# Notebook: an antibody Fv on a Copia-like N-terminal domain

The surface under study is mostly helical, with a loop at one edge and the chain's C-terminal end at the other. Acidic side chains cluster on one helix, an exposed tyrosine and tryptophan offer aromatic surface, and a few lysines and an arginine add positive charge. The target is the Retrotransposon Copia-like N-terminal domain-containing protein from Pentapetalae, and the binder is an antibody Fv with a heavy chain (HC) and a light chain (LC).

Every structure and outcome here is computed, not measured; whether any design really binds is unknown.

Target sequence: MAIVNLLPPSKGDHPGHLLVPIKLNRTNYPYWSKSMIHALTAKNKIGFINGSIEQPSEKDQPTEYTLWNQRNNMILSWLTHSVEPDLAKGVIHAKTAYQVWEDFKDQFS

Starting design, the first reference: VH: EVKLVESEGGLVQPGSSMKFSCTASGFPLQYFAMAWVRQVPGKGLEWVANISSDGSRTDYLDSLKSRFIISRDNAKNILYLQMSSLKSEDTATYYCARLTLSGTLRYWGQGTTLTVSS VL: DIVMTQSQKFMSTSVGDRVSVTCKASQNIGNNLAWYQQKPGQSPKALIYSANNRLSGVPDRFTGSGSGTDFTLTINNVQSEDLAYFCQQWSPGTITFGGGTKLEIK

Folding the sequences together gives this model.
């Protein structure tokens, strides 16, 4: 994966923005997930939820880890704001967007 | 496809040590908390240990804490359970499992049997 | 330690019946409860998370209910392959299972 995905967030990459037009609930996962995939792909962030942008070792690659984790935390914030509040409980404790995405598939797909 | 495969079990004598591995495929292990759970044939399930995704936190059933060590090698996609000072009551089928954020054991291995007998 | 009690070890039933499997926690666990099915010779399979939510791919004949200390798994249209059910709580640093309920199918 190209290093360009570790660049600082762009101006349009703000935590707290609603990235898709609706929030995930128990009835709309197919629409929500497809919309979220499109949005993350457009922002070159899809690799964080499909695993193609791997988490660097914090010990061995601390600079790369810091940059990776900034993006990971941005995506975690978008995912948290993209779900109905009763679904947010587990998401706010998650360390990676990958795990959150996989758990949503397990729960709603 | 998510898949978890435990290493081969065995028959050991009391006081022996044993190490199980659990090889994960279809997902990167490094993003998930993992657990070991055991089951005596025909009986209930007993949680053994958890390990956080980066290995920085481990939790154990209190009675096993002094003898069992959970660990992981995320680069190899392998989870481990080191068991020492084995007793007959440790005889069980051991499962590795992947934890969800809700504390559910979503994916389980097929299990591996440890028999501790003199 | 939190103790999870499934008071019915065995329940007799027939294919097509509706049964309720109960699980009681020794203290309030909110909705931090999961249900599992286990068939003979197989690993457990997760059915329900957070007390009342089916995992993806789980048939709607399985319904979880309850919160706090008293929980129920309702199984409609019991199948011949339905055998054992376990509840499980999660809290920081510990997981505890109920003793299990085995359905005896006539």
């Amino acid at each position: 994966m190209a290093i360009v995905n570790l660049l600082p967030p762009s101006k349009g990459d703000h935590p707290g923005h609603l990235l898709v037009p609706i929030k995930l609930n128990r009835t709309n996962y197919p629409y929500w997930s497809k919309s979220m995939i499109h949005a993350l792909t457009a922002k070159n962030k899809i690799g964080f939820i499909n695993g193609s942008i791997e988490q660097p070792s914090e010990k061995d690659q601390p600079t790369e880890y810091t940059l990776w984790n900034q993006r990971n935390n941005m995506i975690l914030s978008w995912l948290t704001h993209s779900v109905e509040p009763d679904l947010a409980k587990g998401v706010i404790h998650a360390k990676t967007a990958y795990q959150v995405w996989e758990d949503f598939k397990d729960q709603f797909s | 496809e998510v898949k978890l495969v435990e290493s081969e079990g065995g028959l050991v004598q009391p006081g022996s040590s044993m190490k199980f591995s659990c090889t994960a495929s279809g997902f990167p292990l490094q993003y998930f908390a993992m657990a070991w759970v055991r089951q005596v044939p025909g009986k209930g399930l007993e949680w053994v240990a958890n390990i956080s995704s980066d290995g920085s936190r481990t939790d154990y059933l209190d009675s096993l804490k002094s003898r069992f060590i959970i660990s992981r090698d995320n680069a190899k996609n392998i989870l481990y359970l080191q068991m020492s000072s084995l007793k007959s009551e440790d005889t069980a089928t051991y499962y590795c499992a992947r934890l969800t954020l809700s504390g559910t054991l979503r994916y389980w291995g097929q299990g591996t049997t440890l028999t501790v007998s003199s | 330690d939190i103790v999870m009690t499934q008071s019915q070890k065995f329940m007799s039933t027939s294919v097509g019946d509706r049964v309720s499997v109960t699980c009681k926690a020794s203290q309030n666990i909110g909705n931090n409860l999961a249900w599992y099915q286990q068939k003979p010779g197989q690993s457990p399979k997760a059915l329900i998370y957070s007390a009342n939510n089916r995992l993806s791919g789980v048939p709607d004949r399985f319904t979880g209910s309850g919160s706090g200390t008293d929980f129920t798994l309702t199984i409609n249209n019991v199948q011949s392959e339905d055998l054992a059910y376990f509840c499980q709580q999660w809290s920081p640093g510990t997981i505890t299972f109920g003793g299990g309920t085995k359905l005896e199918i006539k």

Numbering runs sequentially along each chain, not by an antibody scheme. Each candidate is compared with the reference, the best design so far.

## CDR-H1, CDR-H3 and the light-chain edge

The first candidate carries HC F32M + LC S56H. HC Phe32, in CDR-H1, packs against target Tyr98, Gln99 and Glu102. LC Ser56, in CDR-L2, pairs backbone to backbone with target Asp106 and hydrogen-bonds to target Ser109. Swap in F32M + S56H and the binder is predicted to end up much weaker; the reference stays. Met32 loses Glu102, while His56 keeps the Asp106 pairing and still reaches the Ser109 backbone. HC Arg98 also loses its salt bridge with target Asp106. These shifts do not clearly explain so large a drop, and the two mutations are not separated.

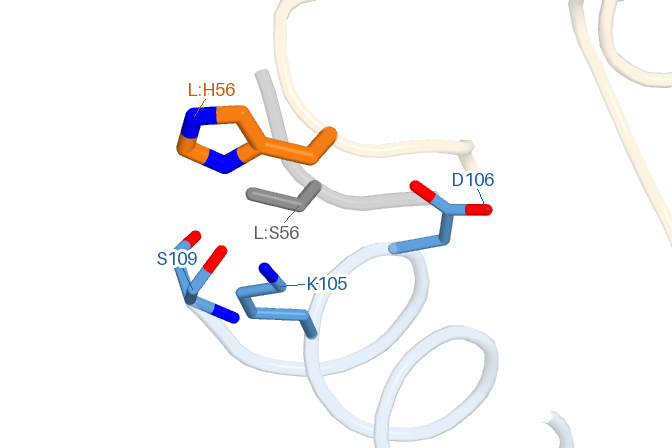
Close-up of LC S56H near target Lys105, Asp106 and Ser109, with the old side chain gray, the new one orange and the target's residues blue. Only one of the repeated predictions is pictured each time, with dashes for its possible hydrogen bonds; a bond that most other predictions lack is treated as absent in the text.

Next comes HC L101N + HC Y107K, both in CDR-H3. Leu101 sits among target Gly90, Ala94, Gln99, Val100 and Asp103, with a backbone hydrogen bond to Asp103. Tyr107 packs on target Asp106 and hydrogen-bonds to it. Here's my read on L101N + Y107K: probably a large loss in affinity, so the reference is kept. The model gives no trustworthy placement for either new side chain. A likely factor is that polar Asn suits this largely nonpolar pocket less well than Leu.

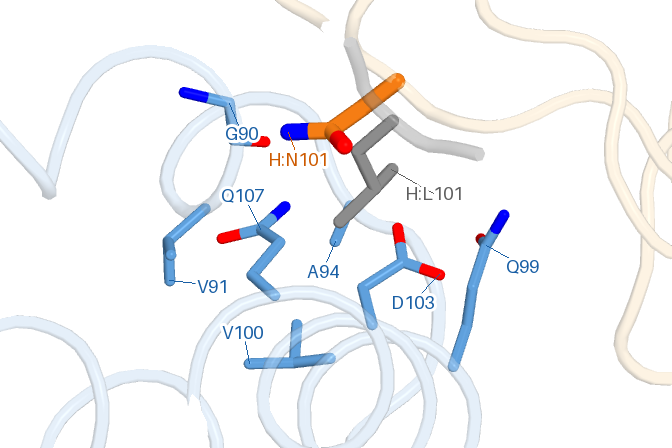
Close-up of HC L101N, laid onto the earlier design's pose, with target Gly90, Val91, Ala94, Gln99, Val100, Asp103 and Gln107.

The third candidate is HC F32M + LC N53R. Phe32 has the contacts described above; LC Asn53, in CDR-L2, hydrogen-bonds to target Arg26. Outcome of F32M + N53R: it is predicted to destabilize the complex with the target, and the reference holds. Met32 again keeps Tyr98 and Gln99 but not Glu102, and HC Arg98 trades its salt bridge with Asp106 for one with Glu102. Arg53 now lies against target Arg26, and repulsion between the two positive charges probably contributes.

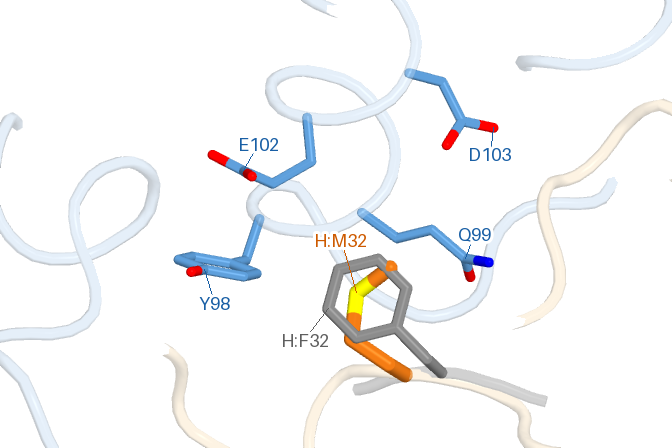
Close-up of HC F32M with target Tyr98, Gln99, Glu102 and Asp103.

A triple follows: HC R98K + LC N32R + LC L55K. HC Arg98, in CDR-H3, makes a salt bridge with target Asp106. LC Asn32, in CDR-L1, hydrogen-bonds to target Lys89, and LC Leu55, in CDR-L2, only grazes Asp106. Swap in R98K + N32R + L55K and the binder is expected to be much weaker; the reference is unchanged. None of the new side chains is placed reliably, so there are no contacts to compare. Putting Arg beside target Lys89 may add charge repulsion, though the share of each mutation is unknown.

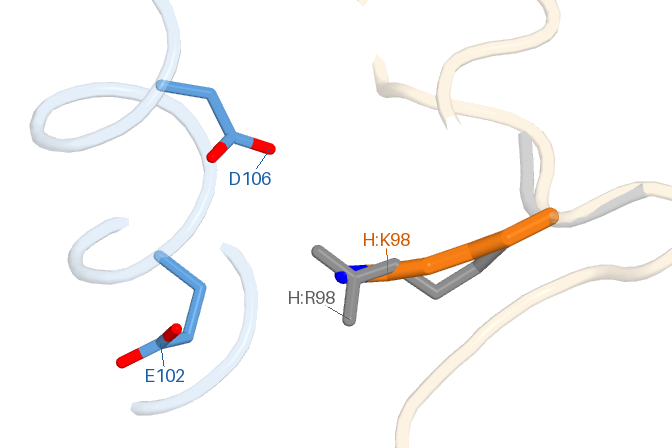
Close-up of HC R98K with target Glu102 and Asp106.

## The CDR-H1 tip and CDR-H3 residue 102

This candidate combines HC F32M + HC S102I. Phe32 still touches Tyr98, Gln99 and Glu102, while Ser102, in CDR-H3, has no steady target contact. Here's my read on F32M + S102I: probably a gain in affinity, and both mutations carry forward into the new reference. Ile102 now packs on target Gln107, and HC Tyr31 gains hydrogen bonds to Thr96 and the Ile53 backbone. Against that, HC Arg98 and Tyr107 lose their contacts with Asp106. The added nonpolar surface at 102 may help, but the pair is not separated.

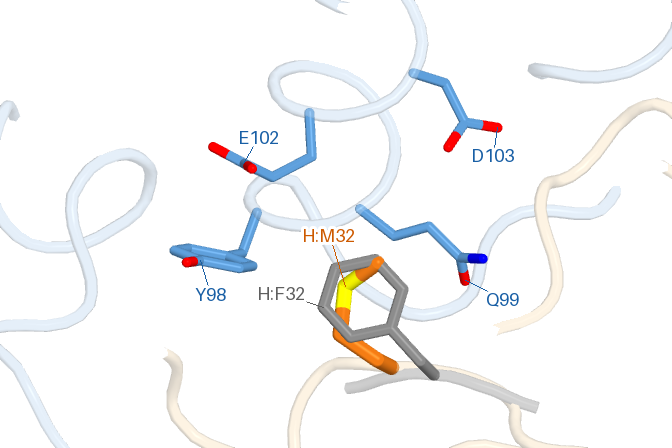
Close-up of HC F32M with target Tyr98, Gln99, Glu102 and Asp103.

On that reference, the next candidate adds HC P28L + HC Q30R, both in CDR-H1. Pro28 packs on target Tyr98 and Gln30 on target Gln55. Outcome of P28L + Q30R: it is predicted to stabilize the complex with the target, and both mutations join the reference. Leu28 covers Gly51 as well as Tyr98 and adds a backbone hydrogen bond to Tyr98; Arg30 hydrogen-bonds to the backbone of Gln55. HC Arg98 and Tyr107 regain Asp106. Leu's larger nonpolar surface against Tyr98 is a plausible contributor.

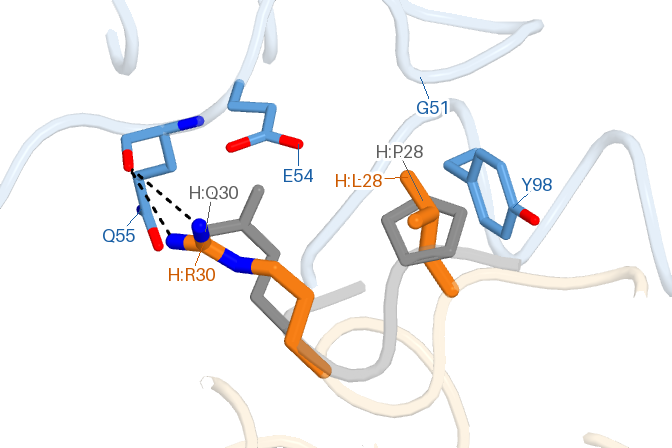
Close-up of HC P28L and Q30R with target Gly51, Glu54, Gln55 and Tyr98.

Now HC R30Q + HC R57K. Arg30 holds the Gln55 backbone; Arg57, in CDR-H2, has no steady target contact. Swap in R30Q + R57K and the binder is predicted to perform about like the reference, which stays. Gln30 loses the hydrogen bond and merely brushes target Glu54, while Lys57 remains without a steady contact. Arg30's hydrogen bond probably contributes little, since losing it costs nothing visible here.

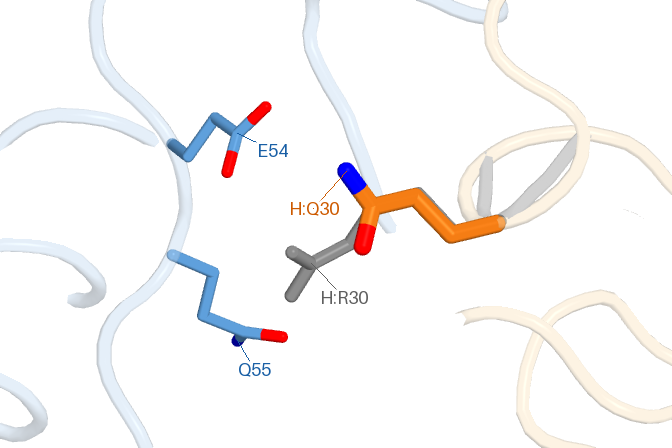
Close-up of HC R30Q with target Glu54 and Gln55.

## CDR-H3 against the acidic helix, and its neighbors

HC R98Y + HC I102K changes two CDR-H3 positions. Arg98 now bridges two acids, target Glu102 and Asp106, and Ile102 packs on Gln107. Here's my read on R98Y + I102K: probably a large loss in affinity; the reference is retained. Tyr98 of the HC hydrogen-bonds to target Gln99 and Asp103, and Lys102 still packs on Gln107. Even so, the salt bridges disappear, and removing positive charge from between two acids is a likely cause, though Lys102 could share in it.

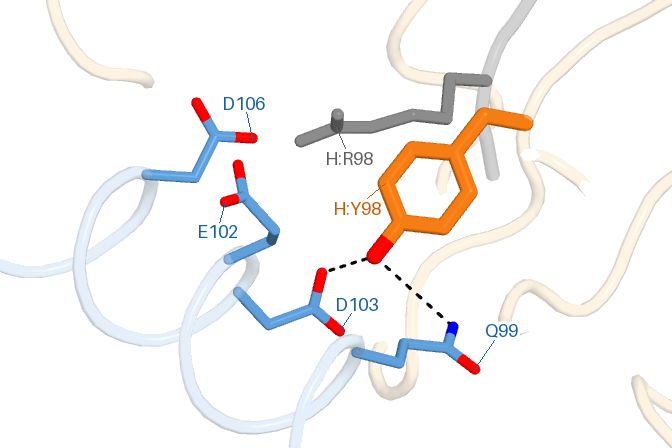
Close-up of HC R98Y with target Gln99, Glu102, Asp103 and Asp106.

The next triple is HC F27Y + HC D54Q + LC S56N. HC Phe27, in CDR-H1, lightly touches target Tyr98. HC Asp54, in CDR-H2, forms a salt bridge with target Lys95. LC Ser56 pairs with the Asp106 backbone and packs on Ser109. Outcome of F27Y + D54Q + S56N: it is predicted to destabilize the complex strongly, and the reference remains. No new side chain has a dependable position. Neutral Gln cannot replace Asp54's charge opposite Lys95, which may matter, but the three mutations remain entangled.

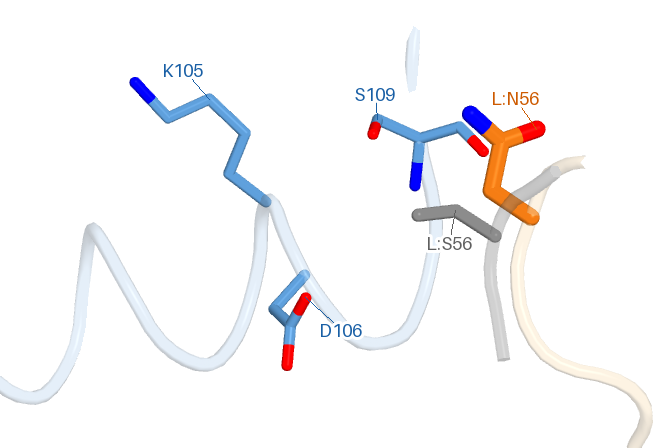
Close-up of LC S56N with target Lys105, Asp106 and Ser109.

HC R30H + HC T100K comes next. Arg30 hydrogen-bonds to the Gln55 backbone, and Thr100, in CDR-H3, lightly touches target Asp103 and Asp106. Swap in R30H + T100K and the binder is predicted to end up far weaker; the reference stands. The new side chains cannot be placed with confidence. Lys near two acids looks reasonable on charge alone, so the result is left unexplained.

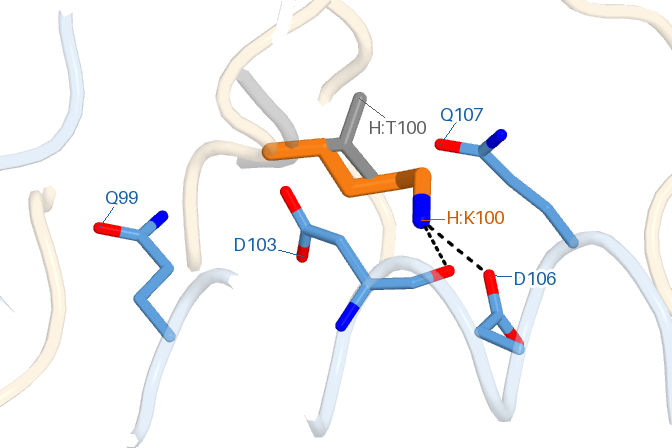
Close-up of HC T100K with target Gln99, Asp103, Asp106 and Gln107.

HC I102V + LC Y49S follows. Ile102 packs on Gln107; LC Tyr49, a framework residue, packs there too and hydrogen-bonds to target Arg26. Here's my read on I102V + Y49S: probably no real difference, so the reference does not change. Val102 shifts to target Lys89 and Ser49 has no steady contact. HC Tyr107 now packs on Asp106 and LC Asn53 gains a hydrogen bond to Gln107, which may offset what is lost.

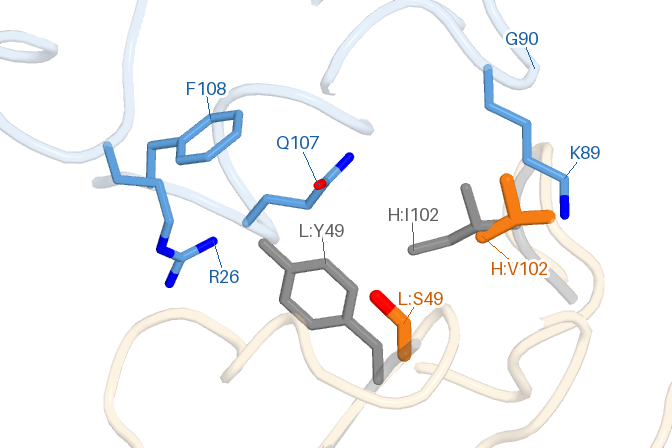
Close-up of HC I102V and LC Y49S with target Arg26, Lys89, Gly90, Gln107 and Phe108.

The next candidate has HC A33P + HC R57K + HC R106N. Ala33, in CDR-H1, only grazes target Gln99, Arg57 has no steady contact, and Arg106, in CDR-H3, packs on and salt-bridges Asp106. Outcome of A33P + R57K + R106N: it is predicted to stabilize the complex, and all three mutations enter the reference. Pro33 still only grazes Gln99, Lys57 touches nothing steadily, and Asn106 hydrogen-bonds to Asp106. HC Thr100 packs on Asp103 and HC Tyr107 on Asp106. Polar Asn probably suits Asp106 well enough without a charge, but the source of the gain is not isolated.

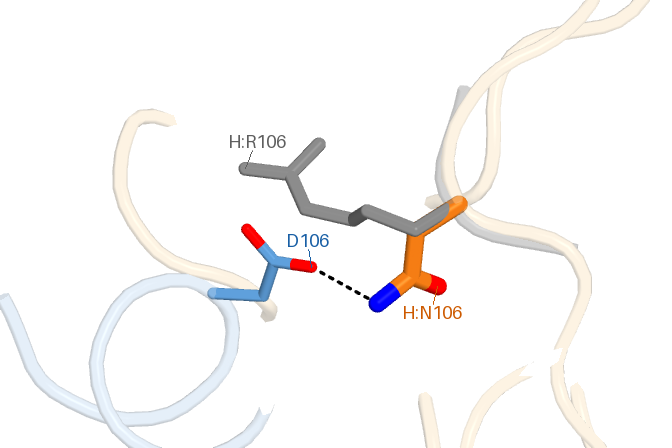
Close-up of HC R106N with target Asp106.

## CDR-L2 and the flanks of the heavy-chain loops

HC L28M + LC L55N + LC S56G is next. Leu28 packs on Gly51 and Tyr98, Leu55 grazes Asp106 and Gln107, and Ser56 pairs with the Asp106 backbone while also contacting Ser109. Swap in L28M + L55N + S56G and the binder is predicted to behave much like the reference, which is kept. Met28 packs on Glu54 and Tyr98 and retains the backbone hydrogen bond to Tyr98. Asn55 still grazes the same residues, and Gly56 pairs through its backbone with Asp106 and Gln107. Keeping a nonpolar side chain at 28 and the backbone pairing at 56 likely explains the tolerance.

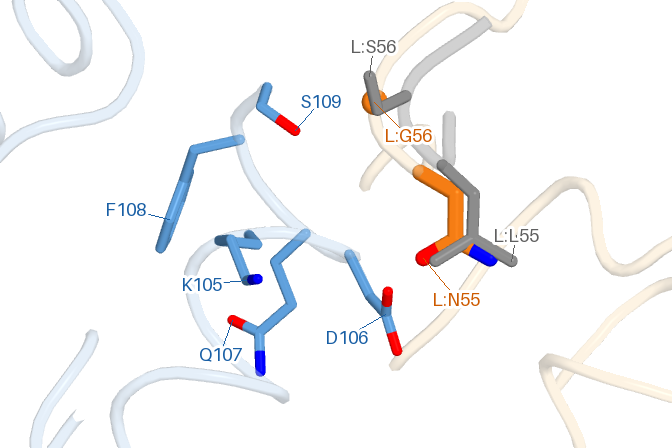
Close-up of LC S56G and L55N with target Lys105, Asp106, Gln107, Phe108 and Ser109.

HC P33H + HC T100Y puts larger side chains at two positions. Pro33 grazes Gln99; Thr100 packs on Asp103. Here's my read on P33H + T100Y: probably a loss in affinity, and the reference stays. His33 reaches the His93 backbone, Lys95 and Gln99, while Tyr100 touches Asp103, Asp106 and Gln107. Yet HC Arg98 loses its salt bridge with Glu102 and HC Met32 its packing there. Losing that charge pair may outweigh the new contacts.

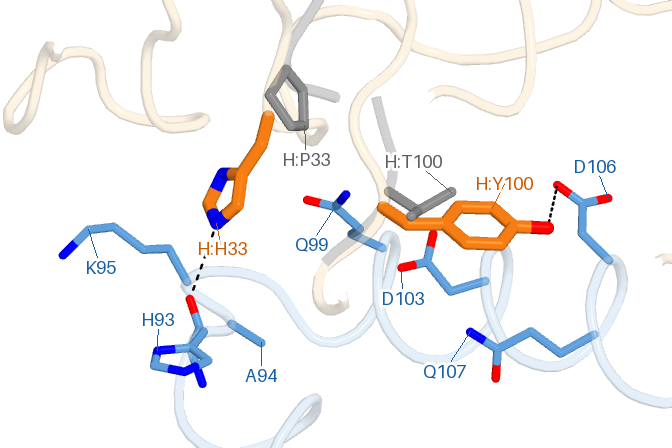
Close-up of HC T100Y and P33H with target His93, Ala94, Lys95, Gln99, Asp103, Asp106 and Gln107.

## The CDR-H1 tyrosine and its surroundings

HC Y31N + LC Y49S + LC N53Y begins with HC Tyr31, which packs on target Trp68, Thr96 and Tyr98 and hydrogen-bonds to the Gln55 backbone. LC Tyr49 and Asn53 both hydrogen-bond to Arg26, and Tyr49 also packs on Gln107. Outcome of Y31N + Y49S + N53Y: a strongly destabilized complex is predicted, and the reference remains. The new side chains have no reliable placement. Small, polar Asn probably cannot replace Tyr31's aromatic surface, though the light-chain mutations may also contribute.

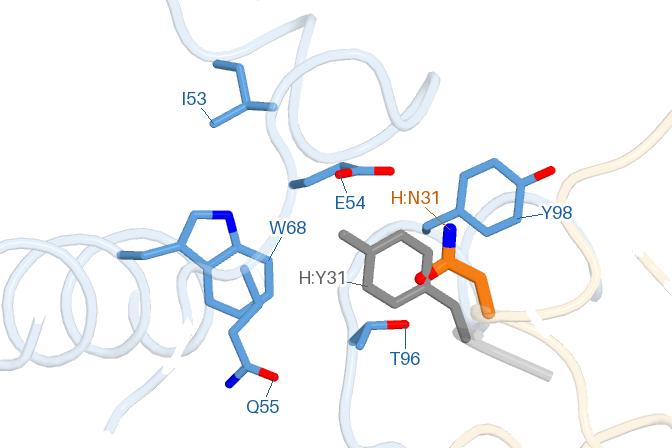
Close-up of HC Y31N with target Ile53, Glu54, Gln55, Trp68, Thr96 and Tyr98.

HC Y31L + HC I102V revisits Tyr31, whose contacts are as just described; Ile102 now only grazes Gly90, Asp103 and Gln107. Swap in Y31L + I102V and the binder is predicted to end up weaker, leaving the reference in place. Leu31 packs on Tyr98 and makes a backbone hydrogen bond to Thr96, but loses Trp68 and the Gln55 backbone. Val102 barely meets Gln107. Leu has neither an aromatic ring nor a hydroxyl, a likely reason, though the pair is untested separately.

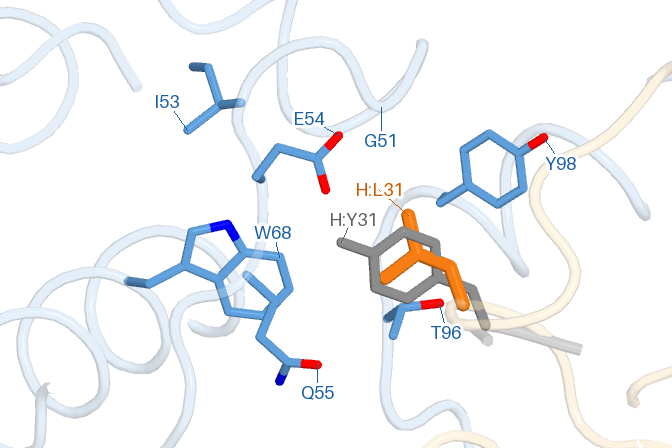
Close-up of HC Y31L with target Gly51, Ile53, Glu54, Gln55, Trp68, Thr96 and Tyr98.

HC F27Y + LC L55T changes two residues at the margins. Phe27 grazes Tyr98 and Glu102; Leu55 grazes Asp106 and Gln107. Here's my read on F27Y + L55T: probably a loss in affinity, with the reference unchanged. Tyr27 grazes the same two residues, while Thr55 has no steady contact. LC Ser56 loses its backbone pairing with Asp106, which may be the main cost, but which mutation causes that is unclear.

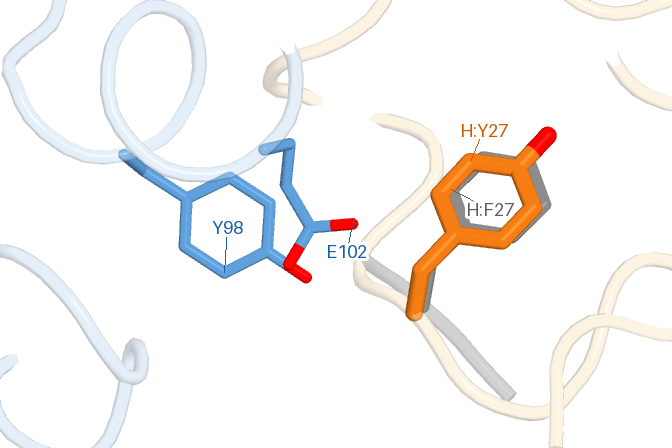
Close-up of HC F27Y with target Tyr98 and Glu102.

## The complete interface

The best design overall is the reference set by A33P + R57K + R106N. Relative to the start it carries HC P28L, Q30R, F32M, A33P, R57K, S102I and R106N, and it is predicted to bind far more strongly.

Final design: VH: EVKLVESEGGLVQPGSSMKFSCTASGFLLRYMPMAWVRQVPGKGLEWVANISSDGSKTDYLDSLKSRFIISRDNAKNILYLQMSSLKSEDTATYYCARLTLIGTLNYWGQGTTLTVSS VL: DIVMTQSQKFMSTSVGDRVSVTCKASQNIGNNLAWYQQKPGQSPKALIYSANNRLSGVPDRFTGSGSGTDFTLTINNVQSEDLAYFCQQWSPGTITFGGGTKLEIK

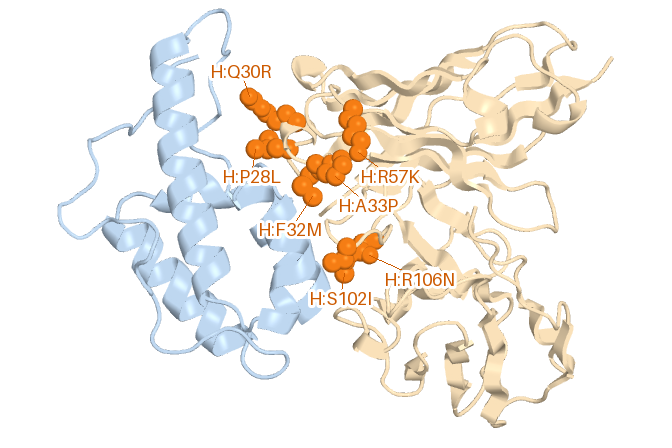
The whole final complex, with the target pale blue, the binder pale orange and the side chains that differ from the start shown as orange spheres.

## What this target wants from a binder

The predictions favor an aromatic residue at HC 31, where Tyr meets target Trp68, Thr96 and Tyr98; both replacements tried there came out worse, each with company. At HC 28 they favor a nonpolar side chain against Tyr98, with Leu and Met about equally acceptable. At HC 101, Leu fits the largely nonpolar pocket, and the one polar substitution, made alongside another mutation, fared badly.

Opposite target Glu102 and Asp106, Arg at HC 98 looks best kept: both candidates that replaced it fell sharply, though neither tested it alone. HC 106 can be a neutral, polar Asn. HC 102 appears to favor a modest nonpolar side chain, while HC 30 tolerates Gln.

On the light chain, the predictions favor small residues at 56 that preserve backbone pairing with Asp106; Ser and Gly both serve. They advise against added positive charge near target Arg26 and probably near Lys89, and against bulk at HC 33 and 100. The case for Asp at HC 54 opposite Lys95 is less certain, since its only replacement came with two other mutations.